Biochemist: This site on the ANTAR domain-containing protein from Mycobacterium mixes greasy helical side chains with charged ones. How does a minibinder cover the first kind while satisfying the second?

The target is: MIFAAIEHTQPAAELWTHIARRLRGQPRAEALTIAAVAYCLHGDTVRAGIAIDTALEEAHTAHAPAPRLTQLLLTALRAGIPPEQIRRVIVDSATQPGHD

The starting binder is: MIDPEKVKKFFKQAYENILKGYEIKKSYEEKVEENGEDEEEVEEELEEEAAALIEEFAEAMEEIEEE

Predicted complex (target, then binder):
Amino acid sequence: MIFAAIEHTQPAAELWTHIARRLRGQPRAEALTIAAVAYCLHGDTVRAGIAIDTALEEAHTAHAPAPRLTQLLLTALRAGIPPEQIRRVIVDSATQPGHD
Amino acid sequence: MIDPEKVKKFFKQAYENILKGYEIKKSYEEKVEENGEDEEEVEEELEEEAAALIEEFAEAMEEIEEE
Repeated sequence: MIFAAIEHTQPAAELWTHIARRLRGQPRAEALTIAAVAYCLHGDTVRAGIAIDTALEEAHTAHAPAPRLTQLLLTALRAGIPPEQIRRVIVDSATQPGHD
Repeated sequence: MIDPEKVKKFFKQAYENILKGYEIKKSYEEKVEENGEDEEEVEEELEEEAAALIEEFAEAMEEIEEE
């Protein structure tokens, strides 16, 4: 349900950010990465960037590998890719045909 | 340089995890609203299920990397 998930991107981002506050180490970095994707879907690249930066710092501090998706999102944001284009890539990826 | 097909799988996995997390939260909000369950206990259950989703997410990401 792509459109249902898009309508709930802000609550989803807030959920994963809330969960991340109670975690430490690699699990926290993973939760923040999920939150960053949700913020990108919502179009809030400022909060997405904050979540990405926090996730990378947490992984570094914990001596854990940075999640690959976090690195991809950071690259896209630093390249100045417009938020609507990032959202389109995410939505297109989520609707990748394996059903048609 | 990352394989574009892997990029698509990474985002698809993240999107599915976002959706599952929201559905779990919605289910627990209904438990509080309809059943009068203790909000704090329901929140802890939500956090435990979310932690399991994070583990599934990490495993799926490693599997995609190995492809």

Structural biologist: Every structure and binding effect here is a computed prediction, not a measurement. Each design makes replacements in the best binder so far, the parent, and is compared with it. Only improvements carry forward.

Biochemist: True or false: Y22P with L46V weakens binding.

Structural biologist: True, it is predicted to weaken. In the parent, Tyr22 hydrogen-bonds to target His8 and Leu46 rests against target Leu15. The variant has no reliable placement. Proline removes the hydroxyl and may distort the first helix, though either replacement could be responsible.

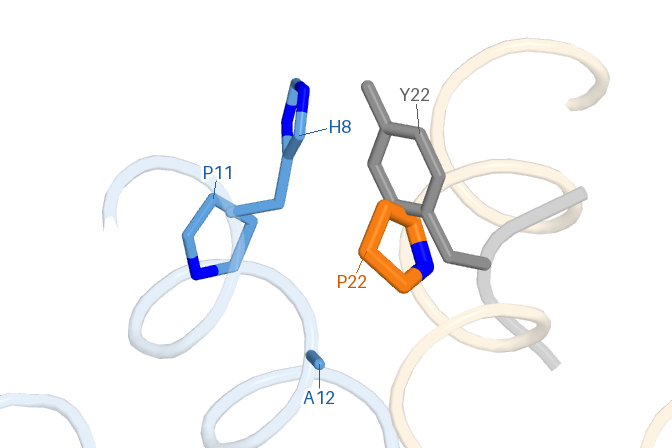
Y22P near target His8 and Pro11, with the old side chain gray, the new one orange and target residues blue. Dashes in these pictures mark polar contacts in a single prediction; only those that persist from model to model count as bonds in the text.

Biochemist: What happens to binding with K8R and I18V?

Structural biologist: It likely rises sharply, and both carry forward. Binder Arg8 keeps target Ser93 and adds Gly98. Binder Val18 keeps target Val37 and Ala38 but trades Ile34 for Leu41. The backbone of binder Asn17 also gains a hydrogen bond to target Trp16. A smaller side chain may seat the helix better, but neither replacement is isolated.

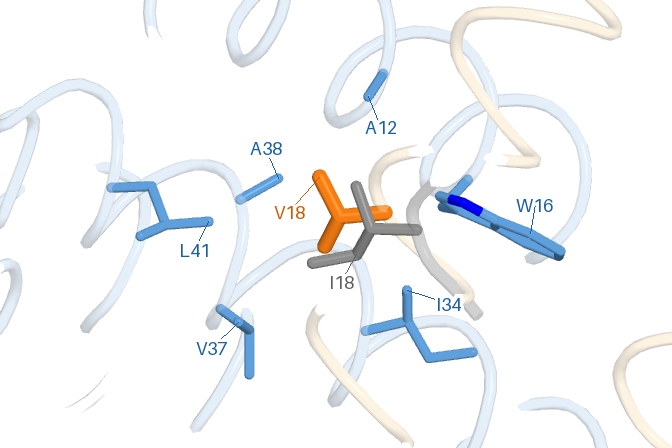
I18V among target Ile34, Val37, Ala38 and Leu41.

Biochemist: Should I worry that A14V with F57L might wreck binding?

Structural biologist: Yes, binding is predicted to worsen greatly. The parent's Ala14 meets target Val37, and its Phe57 lies against target Glu30 and Ile34. The new arrangement is uncertain; valine may crowd one spot while leucine underfills the other.

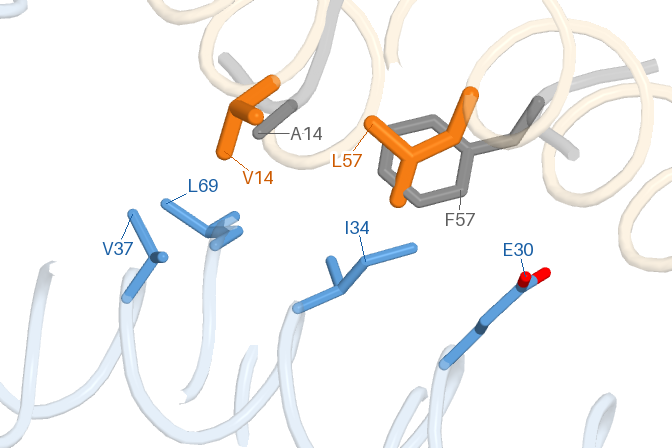
A14V and F57L near target Glu30, Ile34 and Val37.

Biochemist: True or false: E29R makes a weaker binder.

Structural biologist: False, predicted binding strengthens, so this becomes the parent. Neither side chain steadily touches the target. Elsewhere, binder Glu47 gains a hydrogen bond to target His18, while binder Tyr22 loses its bond to target His8. The contacts don't clearly explain the gain.

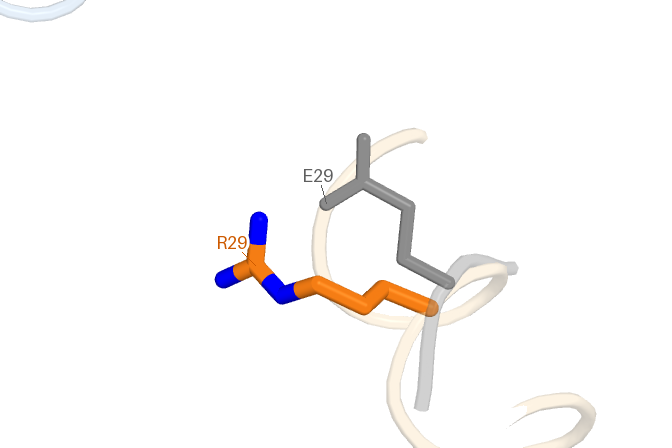
E29R, with no target residue close enough to draw.

Biochemist: What happens with F10N and A58D?

Structural biologist: Binding likely drops steeply. In the parent, Phe10 leans on target Arg68 and Ala58 on target Glu30. No dependable complex emerges. Losing the ring could cost packing, and aspartate could repel that glutamate.

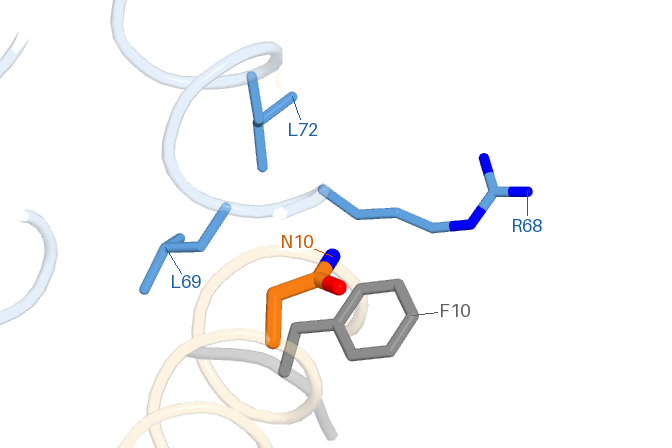
F10N near target Arg68, Leu69 and Leu72.

Biochemist: Should K12W with E65Y worry me?

Structural biologist: Yes, expect much weaker binding. The parent's Lys12 touches target Ala94, and its Glu65 forms a salt bridge with target Arg68. Where the new rings sit is unresolved, but tyrosine cannot supply that charge pairing, which may contribute.

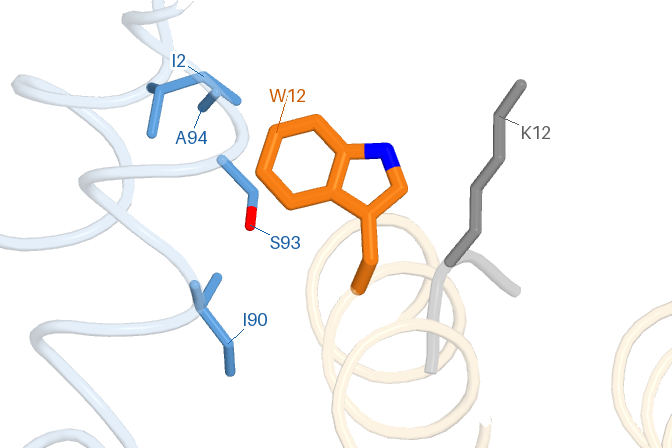
K12W near target Ile90, Ser93 and Ala94.

Biochemist: True or false: I2W with G21M weakens binding.

Structural biologist: True, and the predicted loss is large. The parent's Ile2, in a loop, touches target Leu72, while its Gly21 just grazes target Ala12, Leu15 and Trp16. The variant's position is unclear; perhaps methionine lacks room where glycine fits.

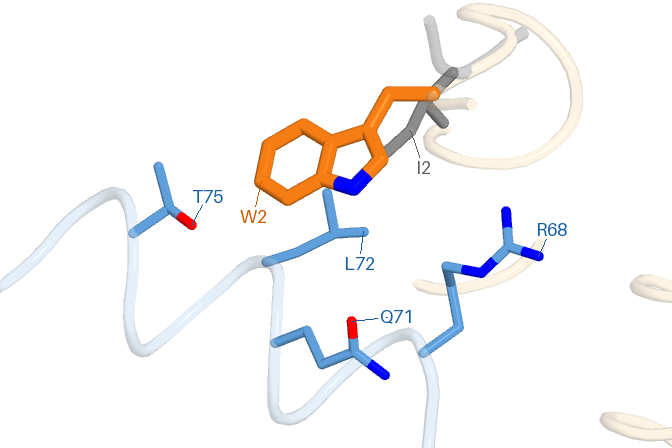
I2W near target Arg68, Gln71 and Leu72.

Biochemist: What does E43K with E47D do to binding?

Structural biologist: It likely falls a long way. Both parent glutamates hydrogen-bond to target His18, and binder Glu47 also pairs with target Arg22. The variant yields no trustworthy geometry. Reversing one charge and shortening the other side chain plausibly mismatches this basic patch.

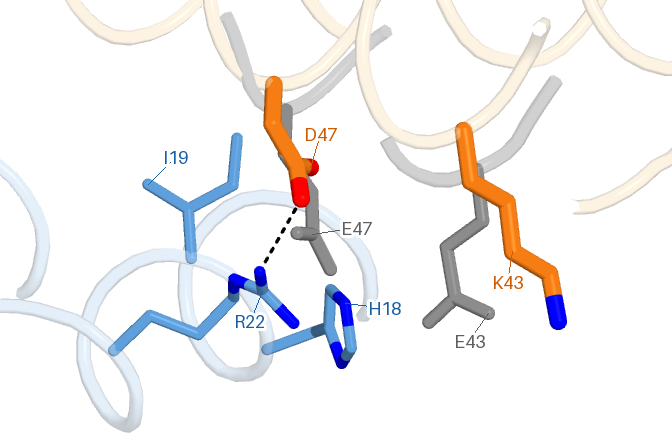
E43K and E47D near target His18, Ile19 and Arg22.

Biochemist: Is E43Y alone cause for concern?

Structural biologist: Yes, predicted binding is far worse. Binder Tyr43 keeps the hydrogen bond to target His18 and also presses against it, but binder Glu47 loses its hold on target His18 and Ile19. The ring may displace that neighbor, or the lost charge may matter.

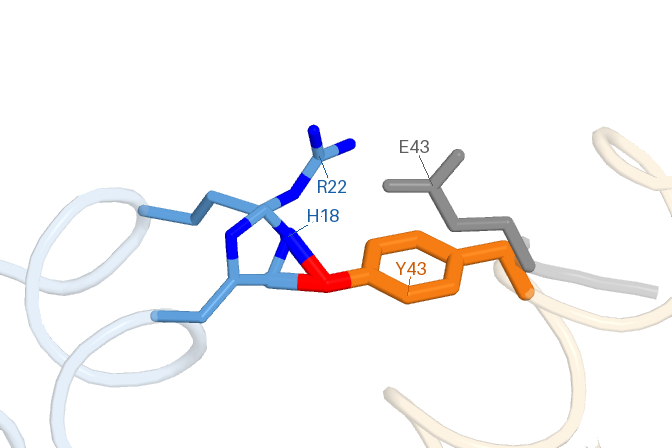
E43Y beside target His18 and Arg22.

Biochemist: True or false: K25L with E34V gives a weaker binder.

Structural biologist: True, much weaker in the prediction. The parent's Lys25 touches target Pro11 and forms a salt bridge with target Glu14. Leucine instead meets target Ile2, Ile6 and Leu15. Binder position 34 has no steady contact either way. Greasy contacts may not repay the lost charge pair, though E34V could contribute.

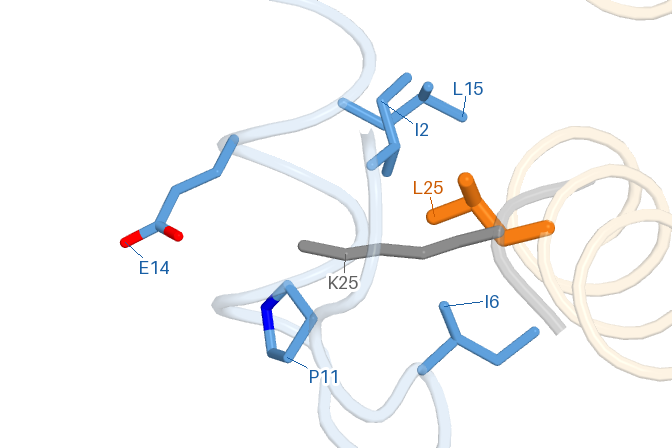
K25L among target Ile2, Ile6, Glu14 and Leu15.

Biochemist: What happens in the I2K, A14W variant?

Structural biologist: Binding likely declines severely. The parent's Ile2 contacts target Leu72, and its Ala14 target Val37. The new contacts can't be assigned, but I suspect tryptophan is too large for that alanine's space.

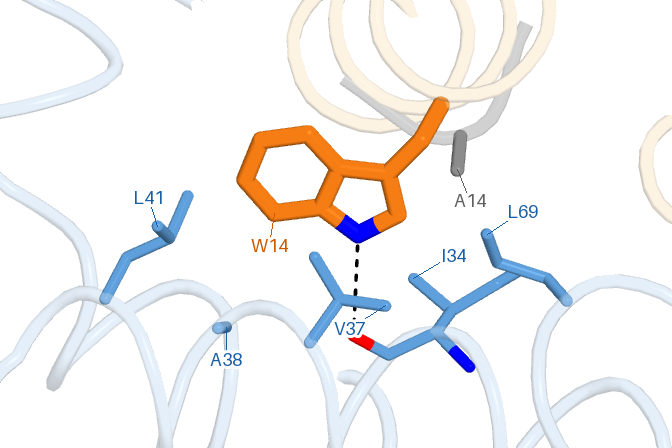
A14W near target Ile34, Val37 and Leu69.

Biochemist: Should I be uneasy about F11L?

Structural biologist: Yes, a large loss is predicted. Binder Phe11 nestles among target Leu69, Leu73, Val89, Ile90 and Ser93. With leucine, no convincing fit appears. This replacement stands alone, so it suggests that the pocket needs the ring's size and shape as well as its greasiness.

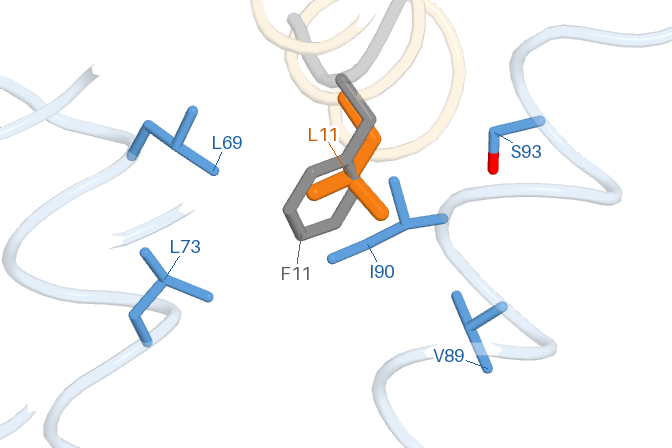
F11L among target Leu69, Leu73, Val89 and Ile90.

Biochemist: True or false: G21M with Y22L weakens binding.

Structural biologist: True, modelled binding is far weaker. The parent's Gly21 skims target Ala12, Leu15 and Trp16, and its Tyr22 covers target His8 and Pro11. The variant cannot be placed reliably. Methionine crowding is again plausible, but G21M never appears alone.

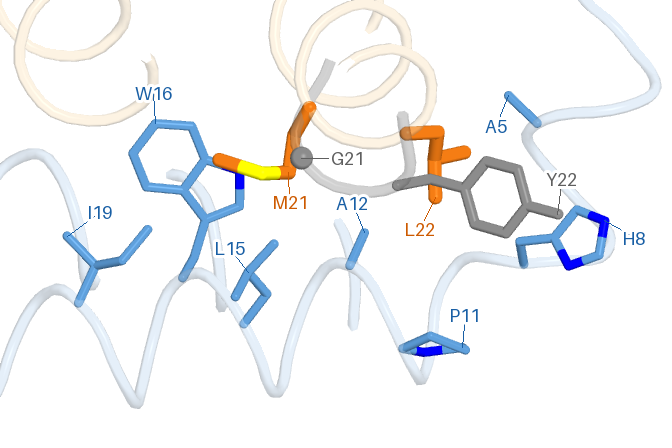
G21M and Y22L near target His8, Pro11, Leu15 and Trp16.

Biochemist: How does binding respond to F57Y with E65P?

Structural biologist: It likely goes down sharply. The parent's Phe57 contacts target Glu30 and Ile34, and its Glu65 pairs with target Arg68. The resulting complex is uncertain. Burying a hydroxyl may be costly, while proline removes the charge and could fray the helix end.

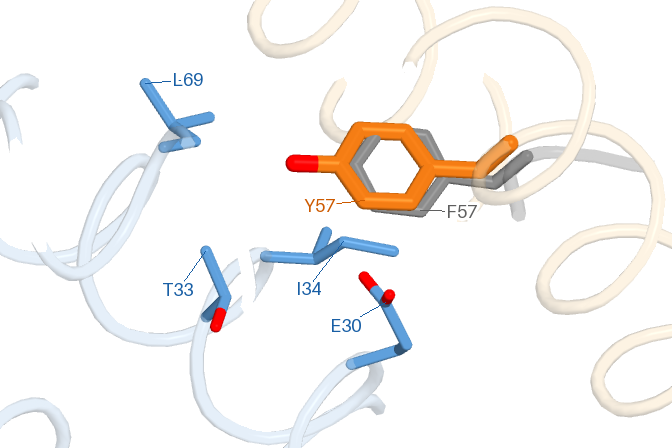
F57Y near target Glu30, Thr33 and Ile34.

Biochemist: Need I worry about K25Q with E43N?

Structural biologist: Yes, binding is expected to suffer badly. Binder Gln25 touches target Leu15, replacing lysine's contacts with target Pro11 and Glu14. Binder Asn43 loses glutamate's hydrogen bond to target His18, as does binder Glu47. Neutral amides seem poor substitutes at one or both positions.

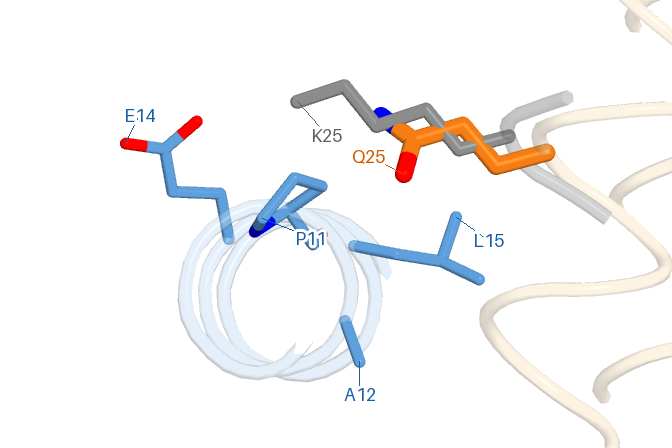
K25Q near target Pro11, Glu14 and Leu15.

Biochemist: True or false: A14G with L53V makes binding weaker.

Structural biologist: False, it is predicted to strengthen, and both are kept. Binder Gly14 only brushes target Val37 and Leu69, where alanine sits against the former. Binder Val53 retains leucine's contact with target Trp16. Binder Phe10 and Phe57 now reach target Leu72 and Leu69, respectively. Trimming either position may let other side chains settle closer.

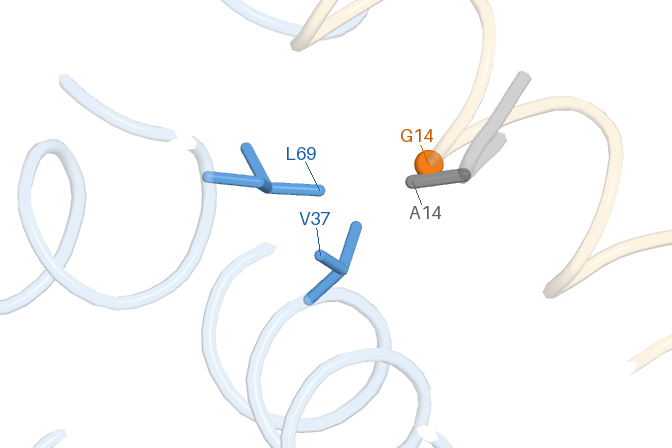
A14G beside target Val37 and Leu69.

Biochemist: What happens with V18W and E43N?

Structural biologist: Binding likely plummets. The parent's Val18 fits among target Ile34, Val37, Ala38 and Leu41, and its Glu43 engages target His18 and Arg22. No credible arrangement results. Tryptophan may overfill the hollow, and asparagine cannot keep the salt bridge to that arginine.

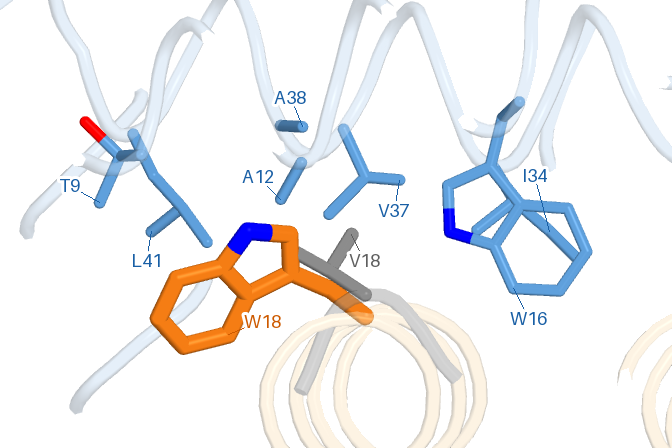
V18W among target Ile34, Val37, Ala38 and Leu41.

Biochemist: Should I fear for binding with F11Y and F57V?

Structural biologist: Yes, it is predicted to worsen. Binder Tyr11 stays in the pocket, trading target Leu73 for Leu72. Binder Val57 scarcely reaches target Glu30 and Ile34 and loses Pro67 and Leu69. Either a buried hydroxyl or the missing ring could explain it.

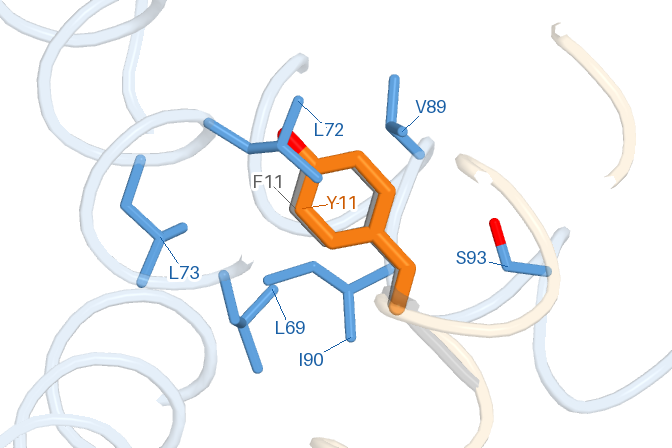
F11Y among target Leu69, Leu72, Leu73 and Val89.

Biochemist: True or false: V7I with M61Q weakens binding.

Structural biologist: False, computed binding improves, and both stay. Binder Ile7 touches target Leu72, as valine does. Where methionine only grazes target Leu69, binder Gln61 hydrogen-bonds to target Glu30 and the backbone of target Arg68 and Leu69. Satisfying those polar groups may help, though V7I could share the credit.

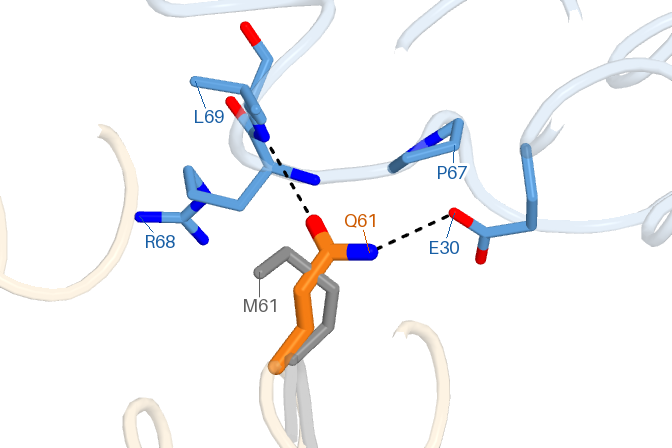
M61Q near target Glu30, Arg68 and Leu69.

Biochemist: Which design is best overall?

Structural biologist: That one, predicted to bind far better than the start, with a confidently modelled interface. It carries V7I, K8R, A14G, I18V, E29R, L53V and M61Q.

Its sequence is: MIDPEKIRKFFKQGYENVLKGYEIKKSYREKVEENGEDEEEVEEELEEEAAAVIEEFAEAQEEIEEE

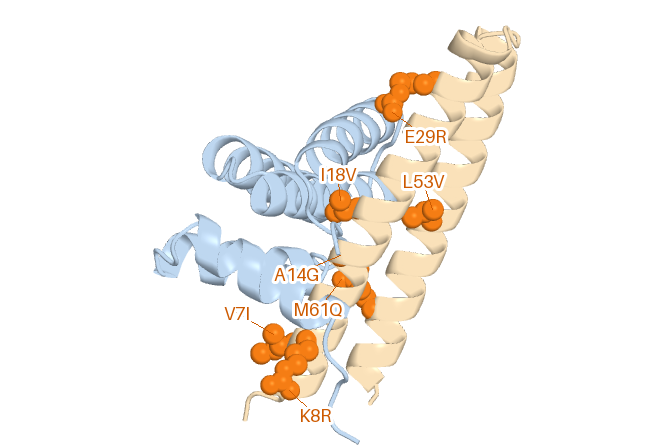
The final complex, with the target pale blue, the binder pale orange and side chains that differ from the start as orange spheres.

Biochemist: So what does this target want from a binder?

Structural biologist: The predictions favor a closely fitted hydrophobic center. Binder Phe11 fills the pocket around target Leu73 and Ile90, and binder Phe57 covers target Ile34 and Leu69. The favored binder stays small nearby, with glycine at 14 and 21 and valine at 18 and 53.

Around that center, they favor matched polar partners: binder Lys25 for target Glu14, binder Glu43 and Glu47 for target His18 and Arg22, binder Gln61 for target Glu30 and nearby backbone, and binder Glu65 for target Arg68.

They disfavor bulk at binder positions 14, 18 and 21, shrinking the interface rings, removing those charges, and proline in the helices. Most of this rests on paired replacements, so the cleanest evidence is for keeping binder Phe11 and Glu43.